Varying a minibinder against Bradyrhizobium ribonuclease HII

The surface this binder covers on Bradyrhizobium ribonuclease HII is made mostly of loops, with help from a few stretches of helix. It includes an aromatic patch, a hydrophobic spot with lysines nearby, and a proline-rich loop that carries a tryptophan near the end of the chain. The minibinder has 93 residues in four helices. Every structure here is predicted, and each outcome is computed from those models rather than measured.

Target sequence: MTRYSLDELRQRYVVEGRPLEASVEEILRADSRGGARAILVAIEKRRFENRSEGQRLRRMLRYETLLWDQGQDAVAGIDEAGMSPLAGPVSAAAVILKPGTRIIGIDDSKKLDANSREALAIEIKEKAASWSVAFVEVEEIDTINIYWAGILAMRRAVEGLGFTPQHLLIDAKRLKDIAIPQQPIIKGDTKSASIAAASILAKVSRDALMRTLDMRYPGYGFADHKGYPVRAHYAALTRLGACAAHRRSFGPVREVLGLPPLPPWPLASERVDALSGPEA

Starting binder: MSLSLTKEEIKESVEKIKELKEKVKKEKSEDTEMILDLLDKVIDLIESRNYYRYGFFYEVYRELKDIGNKDALKFLEEFNKKMNKRYRREYEK

The predicted pose of the binder on its target:
């Protein structure tokens, strides 16, 4: 009998990941060489990991599946990024997945490394029925406050879809003054594939913008920390002062500018229109 | 500094919020998980000394107002009143 090269089998079935045919599996199981067992162990591990990922994705699609089964295909997942940074815009994304769409490895954007997020962002844009990313700029944040900036970014992302979704799935928040049925989901970017997709698009788009701001305002570290309040950013603020990308309504930035903190929000009923901005 | 809470004041405020969380868990409602998440955000804001960040406490207030949890709203309104009193003392004279 002619023996198969284990290097060829490993290349084909382990490295390239081709499905192992039953005839080849029988050959490997009958083979006494240690390399044949190693191939079988690698394939069994891959099979287990594939089943585990399938189960995870099914759970992450449970909100969408309920709505799809009710005939609601246009379900938008929504998330924002960049609420806490001292600099740069807030971003938000809206993503409508086609019913039955599976995106292997999709997860909360914060759990993914940068290369994985970038690759997933490309796949999301290819597989989504519709998607939109929107920004709210620093001047707007300083005018209407960070809370309404987040709401405005998400509304702009929904509007950017070009049609009205039938349902919204939103990470831990409700949009205001919108007629579309909506469901806030606590930690929704770990529980909903649509929200996870939105979290990735919002994060990837904002990170790219922060790299552009790093070139425009060198020395703050924007390419690395994306504007977040980390030691390197505070040190740069002390050394260089604030630049035009800094959110002047934020306490650490006001301190560097020699400004008092903003007063606490008023106790009386407050009406803040996102289009008219807050009173100072 | 009159604007900053002492370590003891922070601990007292956080303990009050933890008591609110236990009451919310016992009362159980369809909004329980969301209320608990919002109260955790208040703890984080207080412990990080971000209680003057315009918009962040407002976010929690607006979400809790929409839900209608009276105990949590009362806490936030009292906390905000205290912080406004400190602010006025520092910047209005």
């Amino acid at each position: 009998m002619t023996r198969y090269s284990l290097d060829e089998l490993r290349q084909r079935y382990v490295v390239e990941g081709r499905p192992l045919e039953a005839s080849v599996e029988e050959i490997l199981r009958a083979d006494s060489r240690g390399g044949a067992r190693a191939i079988l162990v690698a394939i069994e591990k891959r099979r287990f990991e594939n089943r585990s990922e399938g189960q995870r994705l099914r759970r992450m699609l449970r909100y969408e599946t309920l709505l799809w089964d009710q005939g609601q295909d246009a379900v938008a997942g929504i998330d924002e990024a960049g609420m806490s940074p001292l600099a740069g815009p807030v971003s938000a994304a809206a993503v409508i997945l086609k019913p039955g769409t599976r995106i292997i490895g999709i997860d909360d954007s914060k759990k993914l490394d940068a290369n994985s997020r970038e690759a997933l962002a490309i796949e999301i844009k290819e597989k989504a029925a519709s998607w939109s990313v929107a920004f709210v700029e620093v001047e707007e944040i300083d005018t209407i406050n960070i809370y309404w900036a987040g709401i405005l970014a998400m509304r702009r992302a929904v509007e950017g879809l070009g049609f009205t979704p039938q349902h919204l799935l939103i990470d831990a928040k409700r949009l205001k003054d919108i007629a579309i049925p909506q469901q806030p989901i606590i930690k929704g970017d770990t529980k909903s594939a649509s929200i996870a997709a939105a979290s990735i698009l919002a994060k990837v788009s904002r990170d790219a913008l922060m790299r552009t701001l790093d070139m425009r305002y060198p020395g703050y570290g924007f390419a690395d920390h994306k504007g977040y309040p980390v030691r390197a950013h505070y040190a740069a603020l002390t050394r260089l002062g604030a630049c035009a990308a800094h959110r002047r309504s934020f306490g650490p930035v006001r301190e560097v500018l020699g400004l008092p903190p903003l007063p606490p929000w008023p106790l009386a009923s407050e009406r803040v229109d996102a289009l008219s901005g807050p009173e100072a | 500094m009159s604007l900053s809470l002492t370590k003891e004041e922070i601990k007292e405020s956080v303990e009050k919020i933890k008591e609110l969380k236990e009451k919310v868990k016992k009362e159980k409602s369809e909004d329980t998980e969301m209320i608990l998440d919002l109260l955790d955000k208040v703890i984080d804001l207080i412990e990080s000394r971000n209680y003057y960040r315009y918009g962040f406490f407002y976010e929690v207030y607006r979400e809790l107002k929409d839900i209608g949890n009276k105990d949590a709203l009362k806490f936030l309104e009292e906390f905000n009143k205290k912080m406004n009193k400190r602010y006025r003392r520092e910047y209005e004279k």

At the start, the binder's second helix lies against target Pro184 and Ile186. Its third helix covers target Tyr147 and reaches Trp265, while its fourth follows the target loop from Pro260 to Leu267. Each round makes one or two swaps in the working design, meaning the best binder so far, and is compared with it.

Round 1. R62A and E77P together score below the working design. Binder Arg62 rests against target Tyr147, whereas Glu77 has no consistent partner on the target. Alanine would give up most of that packing, and proline tends to disrupt a helix, so either swap could be responsible. The variant cannot be placed reliably on the target, and neither swap is kept.

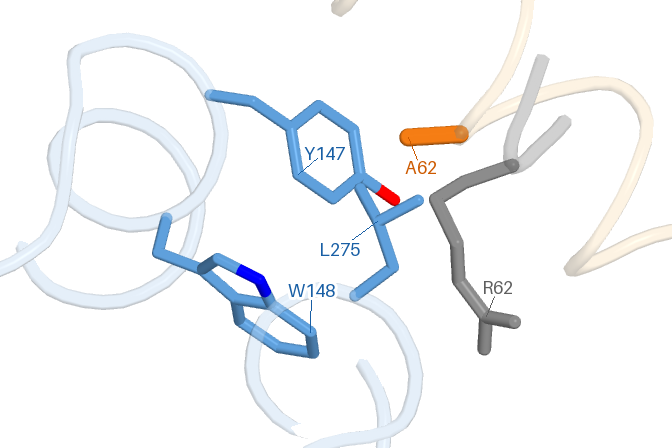
R62A with target Tyr147, Trp148 and Leu275, showing the old side chain in gray, the new one in orange and the target's residues in blue. Each close-up shows one of several predicted models, with close polar atoms joined by dashes; the text counts only contacts that most of the models share.

Round 2. With E77I alone, the binder scores about level with the working design. The isoleucine just grazes target Leu267, and binder Tyr54 loses its contact with target Trp265. So light a hydrophobic touch seems to add little, and Glu77 stays.

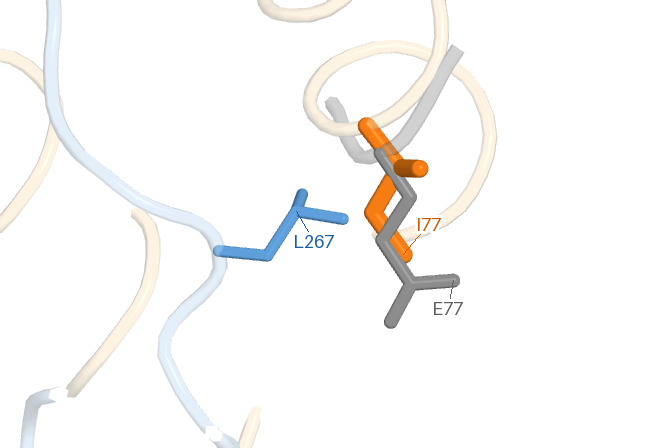
E77I beside target Leu267.

Round 3. E77Q also makes no real difference to the score. Glutamine brushes target Leu267 and Ala268. Elsewhere, binder Tyr54 picks up target Ser249, while binder Phe57 and Asn80 stop packing against Trp265. Charged, hydrophobic and neutral polar side chains fare alike at position 77, which suggests that it lies at the rim of the interface. The glutamate is retained.

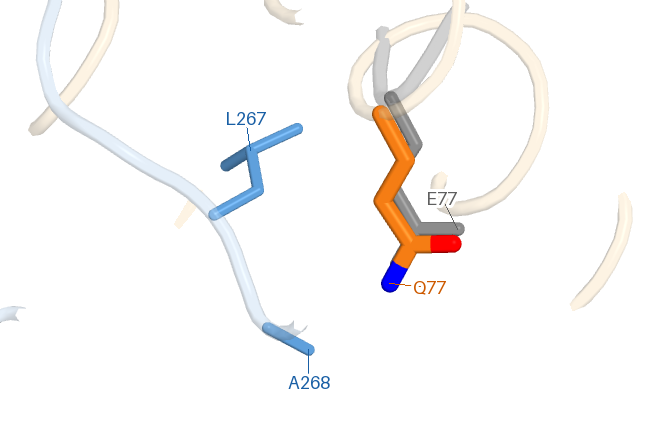
E77Q with target Leu267 and Ala268.

Round 4. The pair Y58W and E63W scores below the working design and is dropped. Binder Tyr58 sits among target Tyr147, Trp148 and Trp265, and binder Glu63 makes a hydrogen bond to Tyr147 and a salt bridge to Lys176. Tryptophan might crowd the first site and cannot supply the charge at the second. With no dependable model of the new complex, and both swaps made at once, the cause stays open.

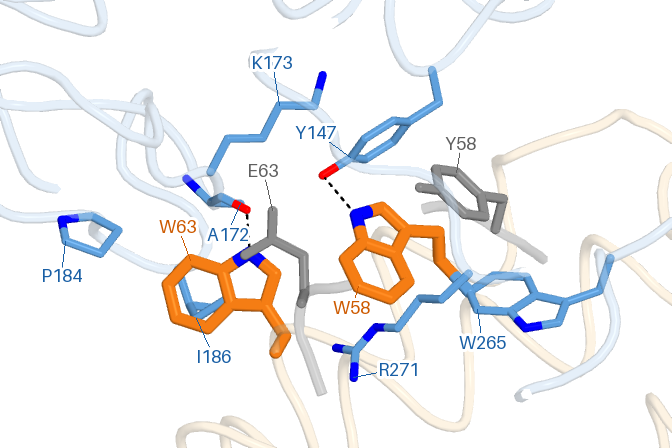
Y58W and E63W amid target residues including Tyr147, Lys173, Ile186 and Trp265.

Round 5. N80I lands below the working design. Binder Asn80 forms a hydrogen bond with the backbone of target Trp265 and lies against both that residue and Leu267. Isoleucine's side chain cannot make such a bond, so this hydrophobic loop may still need a polar partner for its backbone. The variant's placement is too uncertain to confirm that, and Asn80 remains.

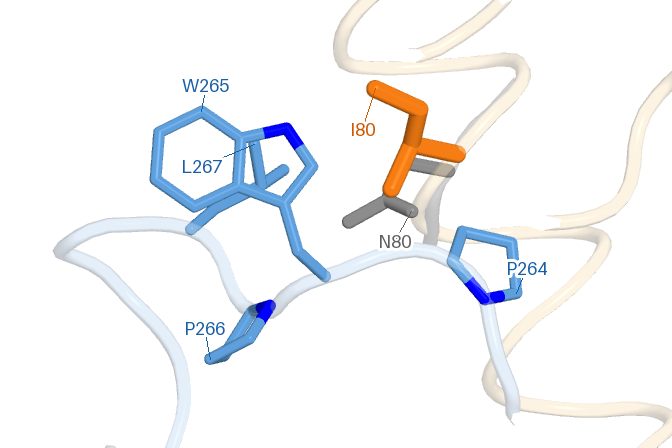
N80I alongside target Pro264, Trp265, Pro266 and Leu267.

Round 6. Reversing a charge with E59R scores below the working design. Binder Glu59 leans on target Tyr147 and forms a salt bridge with Lys173. Arginine would bring a longer, positive side chain next to that lysine, making crowding and repulsion both plausible. No trustworthy arrangement of the complex emerges to tell them apart, and the swap is set aside.

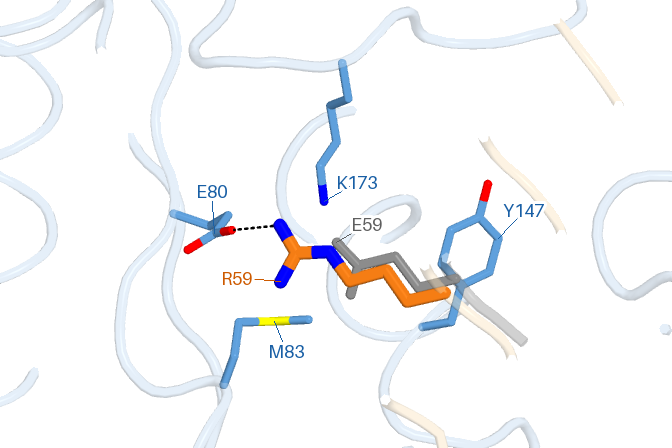
E59R with target Glu80, Met83, Tyr147 and Lys173.

Round 7. Y61K falls far below the working design. The ring of binder Tyr61 lies against target Trp265, and a flexible, charged lysine is probably a poor substitute for that broad surface. This reading rests on the old contact, since the variant has no convincing modelled position. Tyr61 stays.

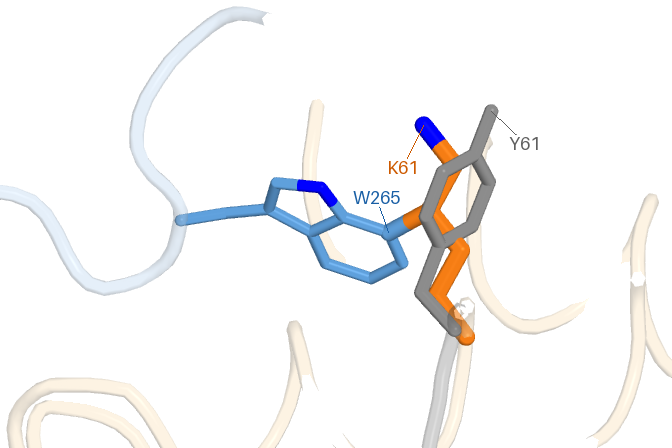
Y61K beside target Trp265.

Round 8. D37Y scores above the working design. Binder Asp37 touches only target Ile186, while the tyrosine covers both Ile186 and Ala172. An aromatic ring likely suits these two nonpolar side chains better than a short carboxylate, which is costly to shield from water. Tyr37 is carried forward.

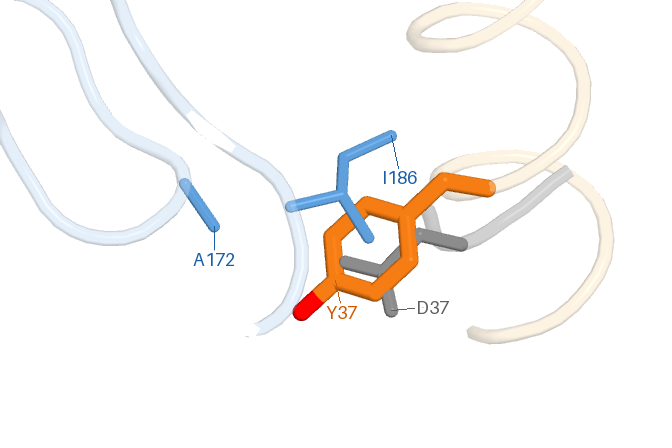
D37Y with target Ala172 and Ile186.

Round 9. E59G lifts the score above that of the working design. The binder gives up its salt bridge to target Lys173, and the glycine hardly reaches Tyr147, so the contacts do not explain the gain. One possibility, consistent with arginine's result in round 6, is that space is tight here and a long side chain of either charge costs more than it returns. Gly59 joins Tyr37 in the working design.

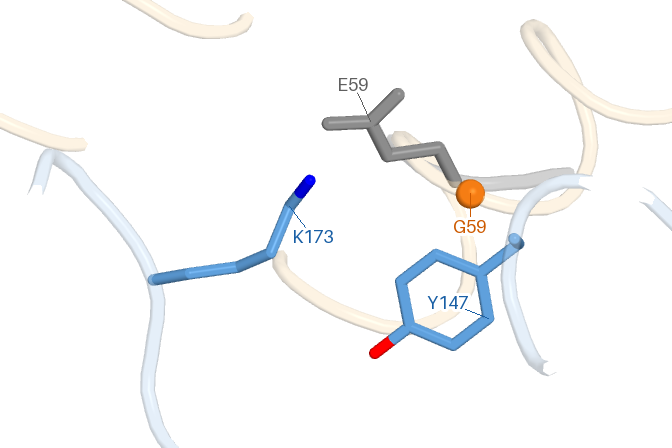
E59G with target Tyr147 and Lys173.

Round 10. K23E leaves the score about where it was. Position 23 is in the binder's first helix, and neither lysine nor glutamate makes lasting contact with the target. That separation probably explains why even a charge reversal passes unnoticed. The working design keeps Lys23.

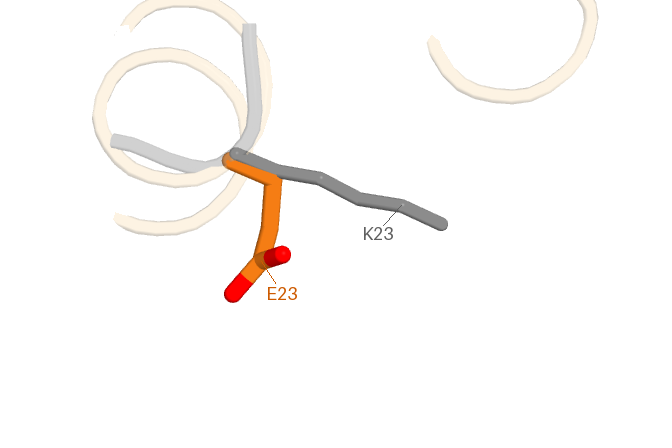
K23E, with no target residue near enough to be drawn.

Round 11. With Y37I, the binder scores far below the working design. Isoleucine only skims target Ile186 and no longer reaches Ala172. Farther off, binder Phe56 parts from target Met83, and binder Glu63 loses its salt bridge to Lys176. Taken with round 8, this suggests that hydrophobicity alone is not enough and that the site rewards tyrosine's reach and flat face. Tyr37 holds its place.

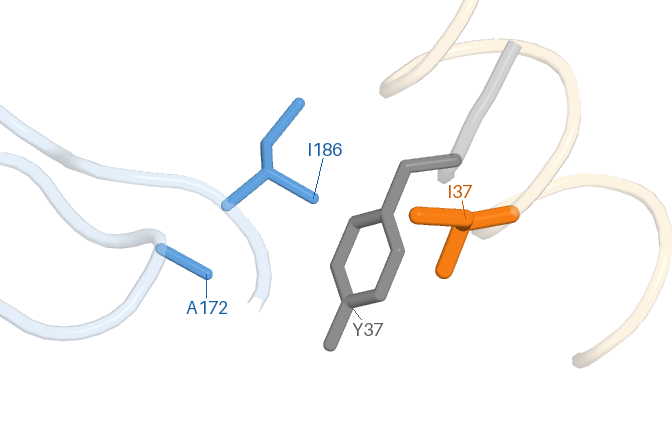
Y37I with target Ala172 and Ile186.

Round 12. Combining E33I and E63M puts the score far below the working design's. At binder position 33, isoleucine keeps the contact with target Ile186 but forfeits the salt bridge to Lys191. At position 63, methionine settles against target Lys173, abandoning the packing and hydrogen bond with Tyr147 and the salt bridge to Lys176. Removing two acids from beside lysines is a likely cause, though each swap's share is unknown. Both glutamates are retained.

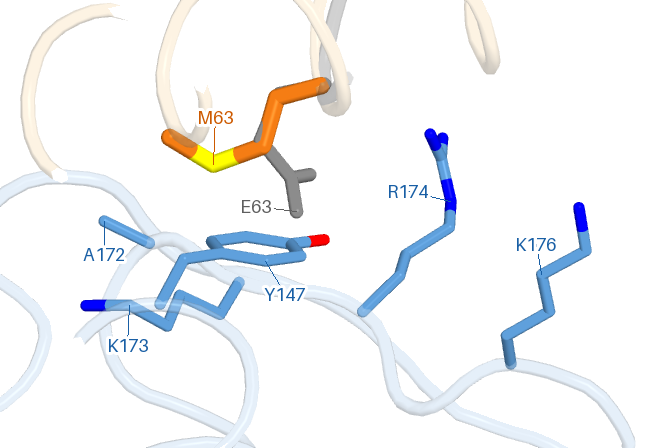
E63M with target Tyr147, Ala172, Lys173, Arg174 and Lys176.

Round 13. L38Y and F57L together score above the working design. Binder Leu38 has no regular target contact, but tyrosine there makes a hydrogen bond to the backbone of target Ala172. Binder Leu57 sits against target Trp265, as the phenylalanine did. The binder also shifts on the surface: its Tyr52 gains contact with Trp265, and its Arg53 meets target Pro252 and forms a backbone-to-backbone hydrogen bond with Gly251. Binder Tyr58, meanwhile, stops packing against target Trp148. The gain may come from the new bond, the new seating or both, and neither swap can be credited alone. Both are carried forward.

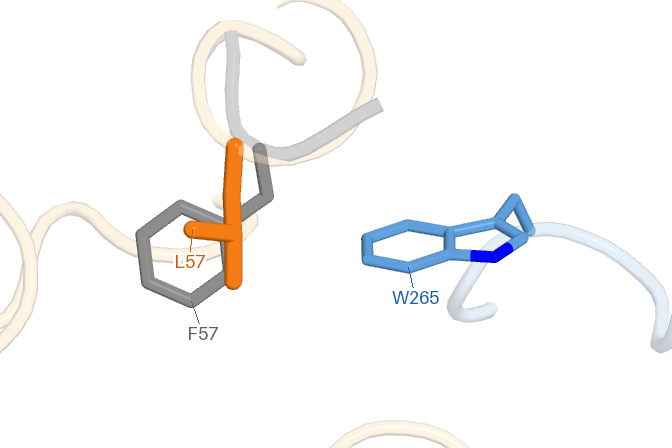
F57L beside target Trp265.

Round 14. E33Y with Y61F comes in far below the working design. Binder Tyr33 makes only glancing contact with target Ile186, where the glutamate packed. Binder Phe61 still lies against target Trp265 but lacks tyrosine's hydroxyl. Although the binder's own Met83 gains target Pro264, its Tyr52 loses Trp265, and its Arg53 loses both the bond to Gly251 and a salt bridge to Glu255. Loosening of that binder loop may account for the drop, but either swap could set it off. Neither is kept.

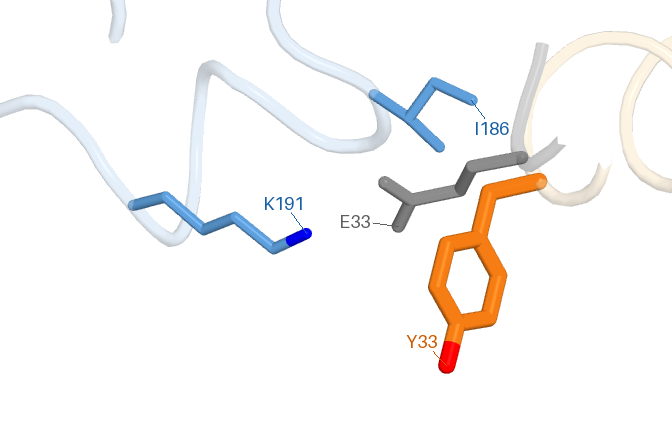
E33Y with target Ile186 and Lys191.

Round 15. R53L scores below the working design. Binder Arg53 has a backbone hydrogen bond to target Gly251, packs against Pro252 and pairs with Glu255, whereas leucine manages only a faint touch on Pro252. Binder Tyr52 also comes away from target Trp265. New packing of binder Phe56 against target Phe250 and of binder Tyr58 against Trp148 does not make up the difference. Arginine's length and charge probably help hold this loop in place, and it stays.

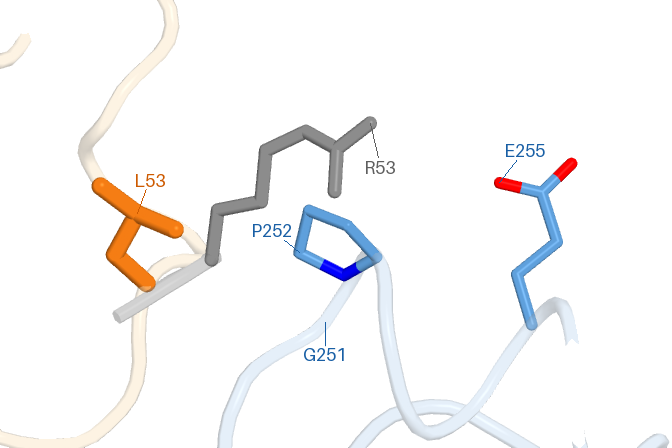
R53L with target Gly251, Pro252 and Glu255.

The best design of the series is the one from round 13, which carries D37Y, L38Y, F57L and E59G. It scores far above the starting binder, and its interface is predicted with confidence.

Final binder: MSLSLTKEEIKESVEKIKELKEKVKKEKSEDTEMILYYLDKVIDLIESRNYYRYGFLYGVYRELKDIGNKDALKFLEEFNKKMNKRYRREYEK

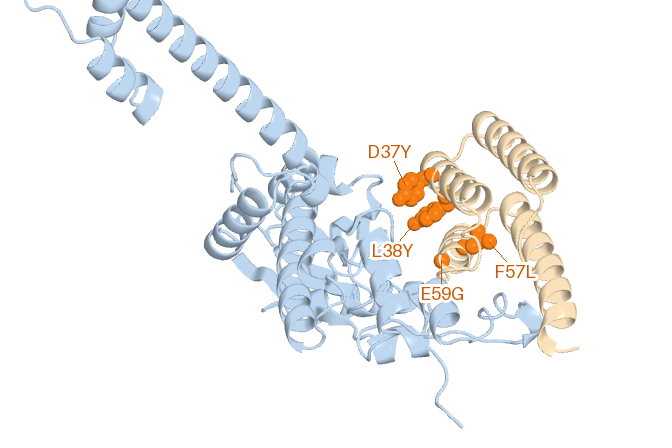
The whole final complex, with the target in pale blue, the binder in pale orange and the side chains that differ from the start as orange spheres.

What does this target want from a binder? At the hydrophobic spot formed by target Ala172 and Ile186, the predictions favor a large aromatic side chain at binder position 37, where tyrosine outscores both aspartate and isoleucine. They also favor, as a pair, a tyrosine at 38 that reaches the target backbone and a leucine at 57 against Trp265.

Along the target's proline-rich loop, the favored design surrounds Trp265 with binder Tyr52, Leu57, Tyr58 and Tyr61, and offers its backbone a hydrogen bond from Asn80. Binder Tyr87 and Tyr91 cover the neighboring prolines, though no swap tests them. The predictions also favor matched charges, with binder Arg53 facing target Glu255 and binder Glu63 facing Lys176. The case for keeping Glu63 rests on paired swaps, as it does for binder Glu33, Tyr58 and Arg62.

A salt bridge is not always worth its space, however, and at binder position 59 the predictions prefer glycine to either long, charged residue tried. Little is to be expected from position 23 or 77. The swaps to avoid, on this computed evidence, are those that put lysine in place of the ring at 61, remove the ring at 37, put arginine at 59, or trade the polar side chains at 53 and 80 for purely hydrophobic ones.